# Shaping a nanobody for a BrnT family toxin

This site on a BrnT family toxin mixes hydrophobic side chains with charged ones, across strands and loops. A binder faces the chemical problem of covering nonpolar surface while compensating any polar group that it cuts off from water.

Target sequence: MIVFDPDKDAANIAKHGVSLSRAGDMQMDEALIEVDDRFDYGEPRWIAYGELDERLHVLAFTLRGGSVRAISLRKANDREQRYVEDQRRVGSADRALSRRR

Starting nanobody sequence: QVQLQESGGGLVQPGGSLRLSCAASGFLTVPPIESWVRQAPGEGREWVSSILVRSGSTYYADSVKGRFTIARDNVKNTLYLLMDSLKSDDTAVYYCARYDLLTGTGSWGQGTQVTVSS

The predicted pose of the binder on its target:
């Protein structure tokens, strides 16, 4: 089960209108997953862009402590949706090109 | 049931190399993240490296970049950590971990000791 801090969940609901408890409902099998390397805490933060309730969402999470821990969850904006669409096209082309290596 | 078993640790001189292995049995739901984490005596656990199993993308802590390589053999369901240019600061018990992003669960092995001593 994806875990979360109750205080962070309350803040996420107040700010984004989405409970962190919904992180487990994201379509992870189709999600674009990246490390958030803009964040310098000595541990990685991970970003999943995935569908939830037929709408693209952005989940920030960590793996510290032996569990997947949700940090924030919100609807993706238009720029993020275009970014994910572009990355999926580039990823398909890169997979084709990587065959030559 | 997912079981993890690390091997390949040992005593090595500074500048030496080791290859750690982590054999996994069972299947995780999609997509798993696999990681190496280490713990030096009297310290907390430190993340070392991760791989996204589906894409093959790899990530490293700054302290090991350029010296360590994470790799996976999908046929054998085995995770590797190739460690080069070892330093005394790399002395630790090394654990592998697998995280199932759908269920939110992680599994850890028993660990393998790496000792770098002149």
């Amino acid at each position: 089960m994806i875990v979360f801090d109750p205080d962070k969940d309350a803040a996420n609901i107040a700010k984004h209108g989405v409970s962190l408890s919904r992180a487990g409902d994201m379509q992870m099998d189709e999600a674009l997953i990246e490390v958030d390397d803009r964040f310098d805490y000595g541990e990685p933060r991970w970003i999943a862009y995935g569908e939830l309730d037929e709408r693209l969402h952005v989940l920030a999470f960590t793996l510290r402590g032996g569990s997947v821990r949700a940090i924030s969850l919100r609807k993706a904006n238009d720029r993020e949706q275009r970014y994910v669409e572009d990355q999926r096209r580039v990823g398909s082309a890169d997979r084709a090109l990587s065959r030559r290596r | 049931q997912v079981q993890l078993q690390e091997s390949g640790g040992g005593l090595v001189q500074p500048g030496g190399s080791l290859r750690l292995s982590c054999a996994a049995s069972g299947f995780l739901t999609v997509p798993p993240i696999e990681s190496w984490v280490r713990q030096a005596p009297g310290e907390g656990r430190e993340w070392v490296s991760s791989i996204l199993v589906r894409s093959g993308s790899t990530y490293y802590a700054d302290s090991v970049k350029g010296r360590f390589t994470i790799a996976r053999d999908n046929v054998k369901n085995t995770l590797y950590l190739l460690m080069d240019s070892l330093k005394s600061d790399d002395t630790a018990v090394y654990y592998c971990a697998r995280y199932d992003l759908l269920t939110g669960t992680g599994s850890w092995g028993q660990g393998t000791q790496v000792t770098v001593s002149s």

All structures and binding effects here come from computational prediction, not laboratory measurement. Numbering is sequential along each chain and follows no antibody scheme. Each mutant changes the binder and is compared with the reference, the best design so far. CDR1, CDR2 and CDR3 are the binder's variable loops.

## Mutant 1

Problem: State how p.Pro31Val, in CDR1, alters the interaction between binder and target.

Solution: The predicted interaction is enhanced. Pro31 only grazes target Met28 and Ile33, whereas Val31 rests against target Met28 and Asp29. The branched side chain may cover this surface better. Binder Tyr99 also gains contact with target Val68, though it loses its hydrogen bond to the target's Leu63 backbone. The change is carried forward.

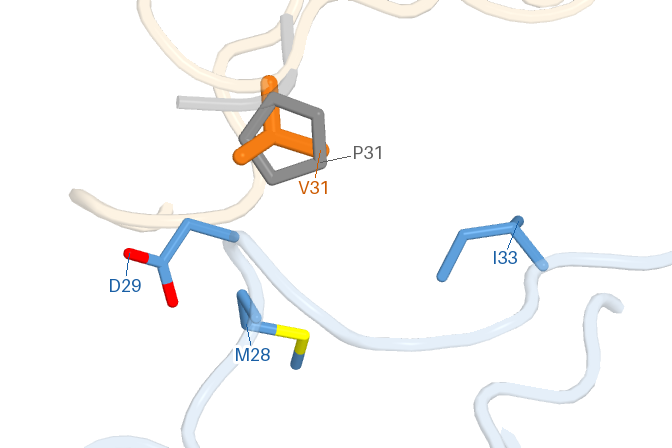
The p.Pro31Val change near target Met28, Asp29 and Ile33, with the old side chain gray, the new one orange and target residues blue. The close-ups each come from a single predicted structure, whose polar contacts are dashed; the description keeps to bonds found in a majority of the models.

## Mutant 2

Problem: If we make p.Gly104Ser in CDR3, do we lose affinity?

Solution: Yes, predicted affinity falls. Gly104 forms a backbone-to-backbone hydrogen bond with target Val68. Serine touches target Met1, Ile2 and Val68, but its backbone bonds to Met1 instead. Making room for a side chain probably shifts the pairing of the chains. The reference stays.

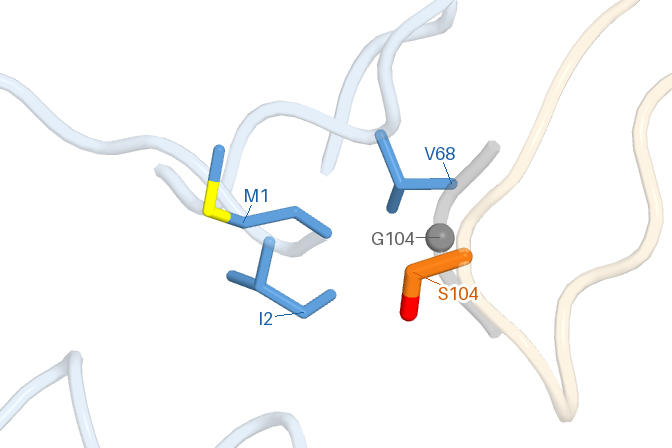
The p.Gly104Ser change with target Met1, Ile2 and Val68.

## Mutant 3

Problem: May I ask whether p.Gly106Arg, in CDR3, is bad news for binding?

Solution: Yes, it is predicted to be very bad news. Gly106 pairs its backbone with that of target Gly66. Arginine still touches and hydrogen-bonds to Gly66, but the backbone pairing is gone, and binder Tyr99 and Trp108 lose contact with target Ser67 and Gly65, respectively. A long side chain seems to obstruct close approach.

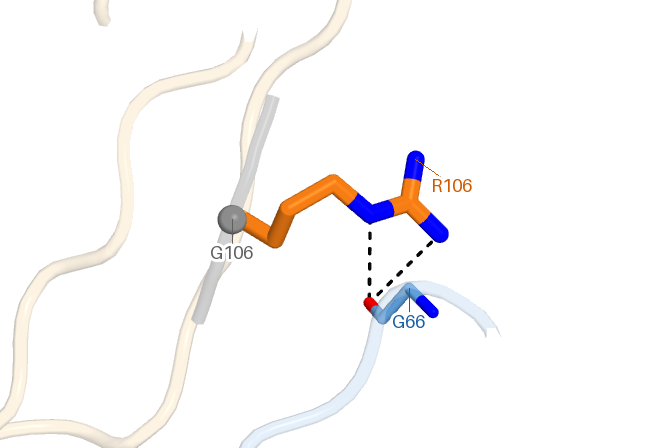
The p.Gly106Arg change beside target Gly66.

## Mutant 4

Problem: Is the effect of p.Leu52Val, in CDR2, on affinity positive, negative, or null?

Solution: Positive, as modelled. Valine keeps leucine's contacts with target Ile33 and Trp46, while binder Arg54 now leans against target Asp29 and binder Tyr59 reaches target Glu34. The shorter hydrophobic side chain may let its neighbours settle closer. This mutant becomes the reference.

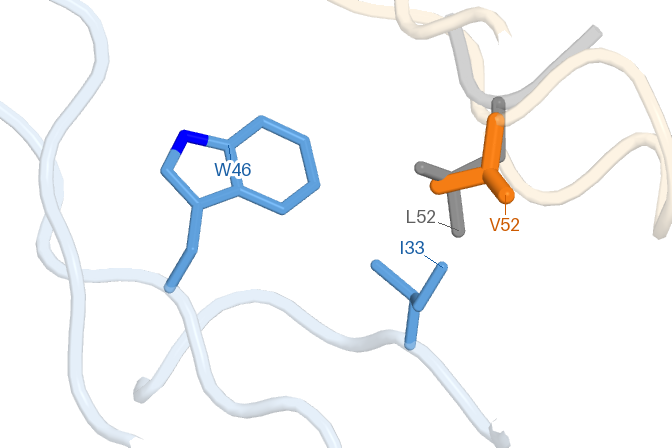
The p.Leu52Val change with target Ile33 and Trp46.

## Mutant 5

Problem: State how p.Tyr59Leu, in CDR2, alters the interaction.

Solution: The computed interaction is diminished. Tyr59 spreads across target Glu34, Val35 and Trp46. Leucine keeps Val35 and picks up target Pro44, but leaves Glu34 and Trp46. Giving up the ring's coverage with no gain elsewhere in the binder may account for the cost.

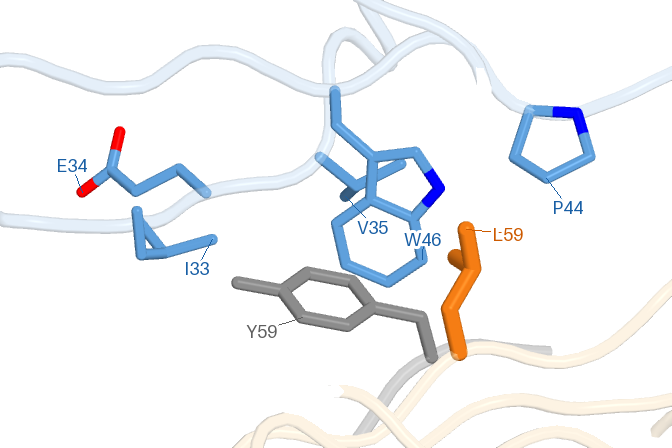
The p.Tyr59Leu change with target Glu34, Val35, Pro44 and Trp46.

## Mutant 6

Problem: If we make p.Arg54Gly in CDR2, do we lose affinity?

Solution: Yes, affinity is expected to fall. Arg54 lies against target Asp29 and hydrogen-bonds to its backbone, while glycine makes no lasting contact. The position seems to benefit from a side chain long enough to deliver a hydrogen-bond donor.

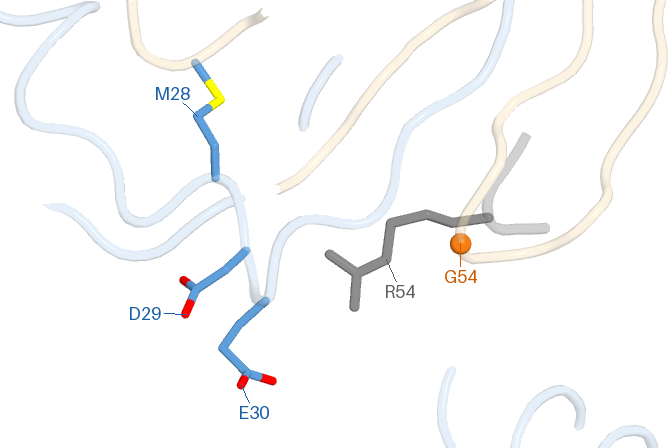
The p.Arg54Gly change near target Met28, Asp29 and Glu30.

## Mutant 7

Problem: Would you say that p.Leu101Asp, in CDR3, is bad news for binding?

Solution: Yes, predicted binding is far worse. Leu101 nestles among target Met28, Ile33, Phe61 and Val68, whereas aspartate merely skims target Gly24, Met28 and Val68. Binder Val31 and Val52 lose contacts too. A carboxylate is costly to strip of water, and this hydrophobic patch probably offers little in return.

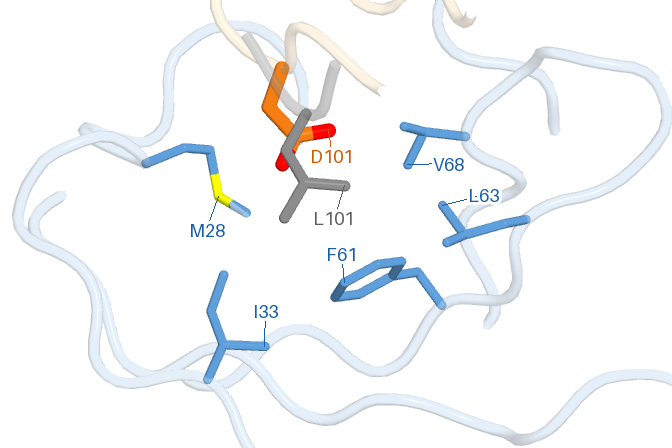
The p.Leu101Asp change among target Met28, Ile33, Phe61 and Val68.

## Mutant 8

Problem: Is the effect of p.Tyr59Lys, in CDR2, on affinity positive, negative, or null?

Solution: Negative, by prediction. Lysine retains contact with target Val35 but gives up tyrosine's contacts with target Glu34 and Trp46. As with leucine here, the likely cost is lost coverage that no other binder residue makes up.

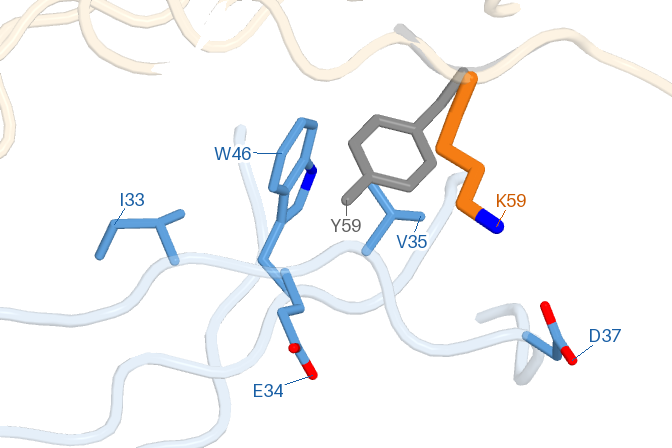
The p.Tyr59Lys change with target Glu34, Val35, Asp37 and Trp46.

## Mutant 9

Problem: State how p.Gly106Gln, in CDR3, alters the interaction.

Solution: The modelled interaction is greatly diminished. Glutamine touches target Gly66 without glycine's backbone hydrogen bond, and binder Tyr99 again parts from target Ser67. Since neutral glutamine shares arginine's fate, bulk or backbone geometry is a likelier cause than charge.

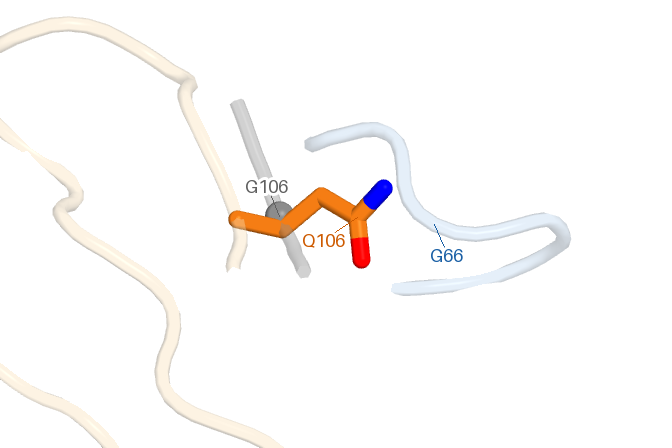
The p.Gly106Gln change beside target Gly66.

## Mutant 10

Problem: If we make p.Pro32Ala in CDR1, do we lose affinity?

Solution: No, we are predicted to gain it. Neither residue stays in touch with the target. Binder Ile33 gains contact with target Ile33, while binder Arg54 and Leu101 lose packing against target Asp29 and Val68, respectively. These contacts do not clearly explain the gain, though removing proline's ring may relax the loop. The change joins the reference.

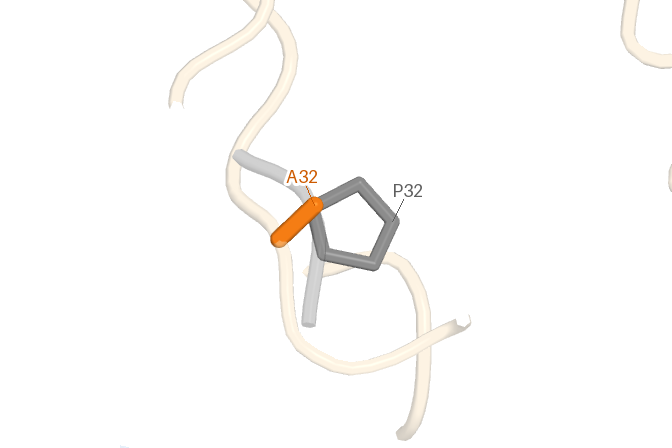
The p.Pro32Ala change, with no target residue near enough to draw.

## Mutant 11

Problem: May I ask whether p.Tyr59Asn, in CDR2, is bad news for binding?

Solution: No, the prediction is neither good nor bad. Asparagine keeps target Val35 and loses target Glu34 and Trp46. This time binder Leu102 gains target Met28 and Asp29, and binder Trp108 gains packing against target Gly65. These gains may compensate, although binder Ile33 and Leu101 also lose contacts, so the explanation is uncertain. The reference keeps tyrosine.

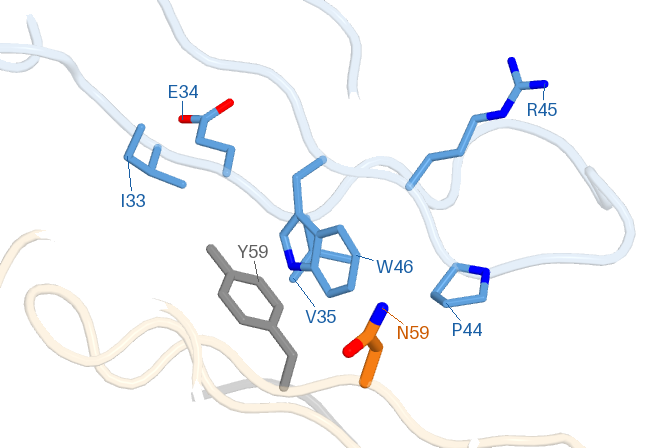
The p.Tyr59Asn change with target Glu34, Val35 and Trp46.

## Mutant 12

Problem: Is the effect of p.Gly104Pro, in CDR3, on affinity positive, negative, or null?

Solution: The computed effect is negative. Proline, which has no backbone NH to donate, touches target Met1 and Ile2 but lacks glycine's hydrogen bond to target Val68. Binder Thr103 also loses its backbone bond to target Met1. As with serine, added packing apparently cannot replace the original pairing.

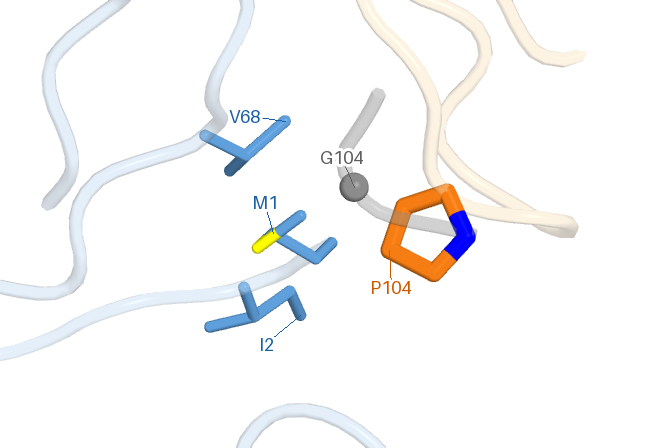
The p.Gly104Pro change with target Met1, Ile2 and Val68.

## Mutant 13

Problem: State how p.Tyr99Arg, in CDR3, alters the interaction.

Solution: The predicted interaction is diminished. Tyr99 lies along target Leu63, Gly65, Ser67 and Val68 and hydrogen-bonds to the Gly65 backbone. Arginine instead touches target Leu63 and Gly66 and bonds to their backbones, while binder Trp108 loses its own bond to Gly65. A broad ring probably suits this turn better than a flexible, charged chain.

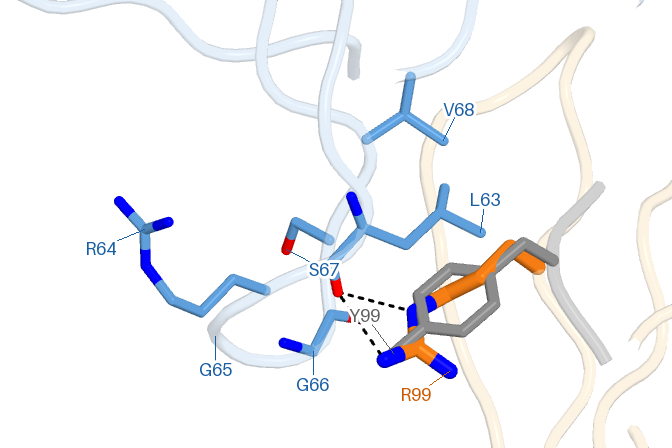
The p.Tyr99Arg change along target Leu63 through Val68.

## Mutant 14

Problem: If we make p.Leu101His in CDR3, do we lose affinity?

Solution: Yes, predicted affinity falls sharply. Leucine contacts target Met28, Ile33 and Phe61, but the histidine mutant cannot be placed reliably on the target, so its contacts are unknown. A polar, rigid ring plausibly fits this hydrophobic patch poorly.

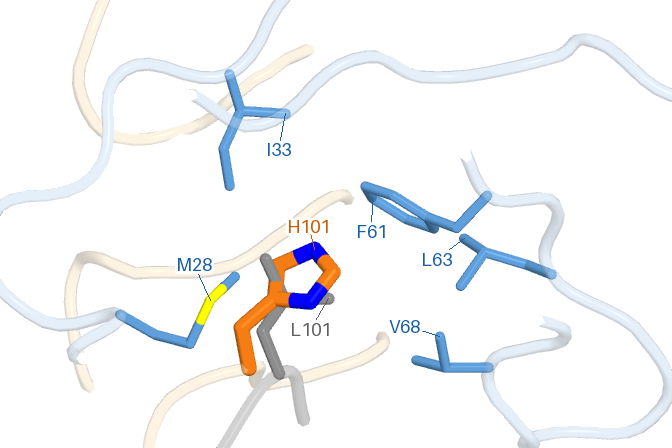
The p.Leu101His change with target Met28, Ile33 and Phe61.

## Mutant 15

Problem: Would you say that p.Asp100Leu, in CDR3, is bad news for binding?

Solution: Yes, the model predicts bad news. Aspartate and leucine alike only brush target Val68, though binder Tyr99 loses its packing against target Gly65. The direct contacts do not explain the result, but aspartate may help to hold the loop's shape.

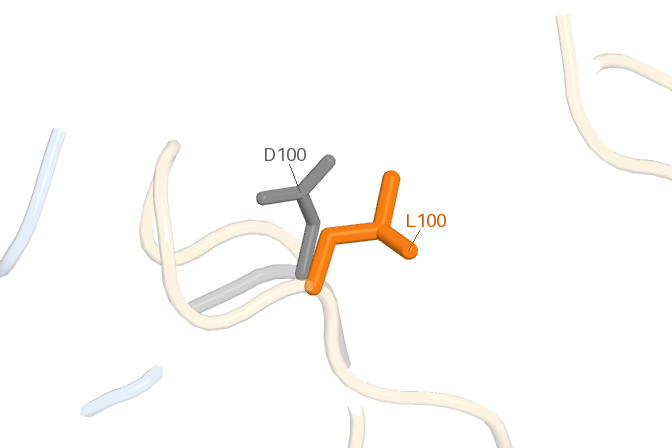
The p.Asp100Leu change, with no target residue near enough to draw.

## Mutant 16

Problem: Is the effect of p.Arg54Lys, in CDR2, on affinity positive, negative, or null?

Solution: About null, as computed. Lysine preserves arginine's hydrogen bond to the backbone of target Asp29, although binder Ile33 slips away from target Ile33. Either long, positively charged donor appears to serve. Arginine remains in the reference.

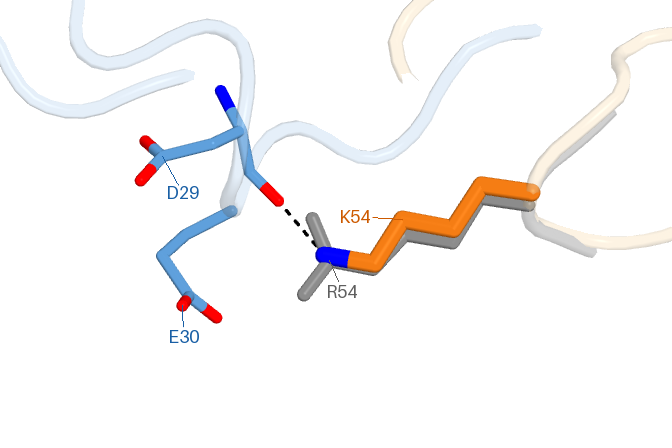
The p.Arg54Lys change near target Asp29 and Glu30.

## Mutant 17

Problem: State how p.Tyr99Trp, in CDR3, alters the interaction.

Solution: It leaves the predicted interaction essentially unaltered. Tryptophan keeps tyrosine's contacts with target Leu63, Ser67 and Val68 and its hydrogen bond to the target's Gly65 backbone. It trades packing against Gly65 for a bond to the Ser67 backbone. An aromatic ring bearing a donor seems sufficient, and the reference is unchanged.

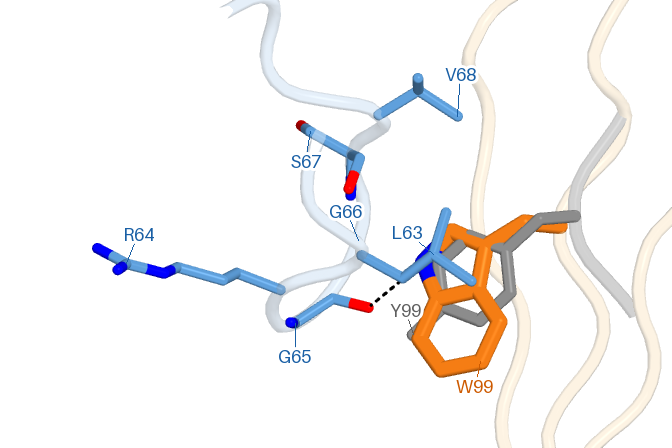
The p.Tyr99Trp change along target Leu63 through Val68.

## Mutant 18

Problem: If we make p.Leu101Phe in CDR3, do we lose affinity?

Solution: Yes, modelled affinity drops steeply. Phenylalanine meets target Met28, Ile33 and Phe61, just as leucine does. Despite some new contacts elsewhere, binder Val31 loses target Asp29, and binder Tyr99 loses its packing and hydrogen bond with target Gly65. The larger ring may displace the surrounding loops, suggesting that shape matters alongside hydrophobicity.

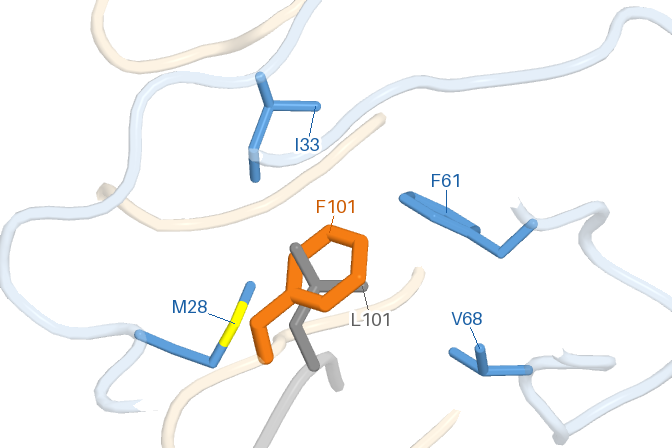
The p.Leu101Phe change among target Met28, Ile33, Phe61 and Val68.

## Mutant 19

Problem: May I ask whether p.Leu102Phe, in CDR3, is bad news for binding?

Solution: No, it is predicted to be neither good nor bad. Leu102 lightly brushes target Met28 and Asp29. Phenylalanine sits more firmly against Asp29, while binder Tyr99 loses packing against target Gly65. This position seems peripheral enough to accept extra bulk without benefit. The reference keeps leucine.

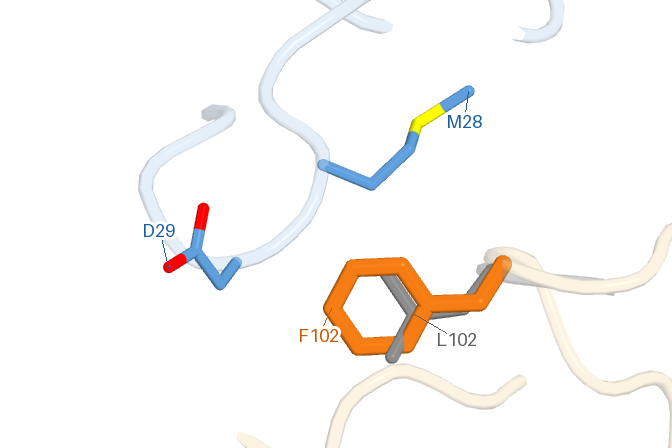
The p.Leu102Phe change near target Met28 and Asp29.

## What this target wants from a binder

The best design in the series carries p.Pro31Val, p.Pro32Ala and p.Leu52Val, and its predicted binding is far better than that of the start.

Its sequence: QVQLQESGGGLVQPGGSLRLSCAASGFLTVVAIESWVRQAPGEGREWVSSIVVRSGSTYYADSVKGRFTIARDNVKNTLYLLMDSLKSDDTAVYYCARYDLLTGTGSWGQGTQVTVSS

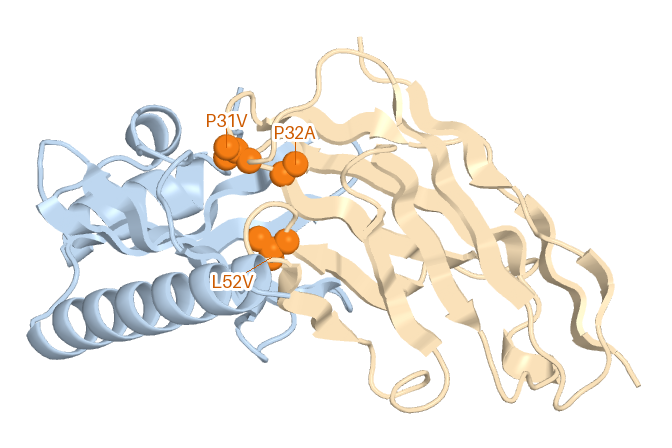
The whole final complex, with the target pale blue, the binder pale orange and side chains that differ from the start as orange spheres.

The predictions favor moderately sized aliphatic side chains at the hydrophobic centre. Binder Leu101 covers target Met28, Ile33 and Phe61, binder Val31 meets target Met28 and Asp29, and binder Val52 meets target Ile33 and Trp46. Binder Ile33, Trp47 and Ser50 add packing, but their preferences are untested.

They also favor glycine at binder positions 104 and 106, pairing with the backbones of target Val68 and Gly66, alongside binder Thr103's backbone bond to target Met1. Elsewhere in the binder, position 99 suits tyrosine or tryptophan, 54 suits arginine or lysine, and 32 prefers alanine to proline. Position 59 accepts tyrosine or asparagine, and 102 accepts leucine or phenylalanine.

The predictions argue most strongly against charge, polarity or a large ring at binder position 101, and against long side chains at 106. They also disfavor serine or proline at 104, glycine at 54, leucine or lysine at 59, arginine at 99 and leucine at 100.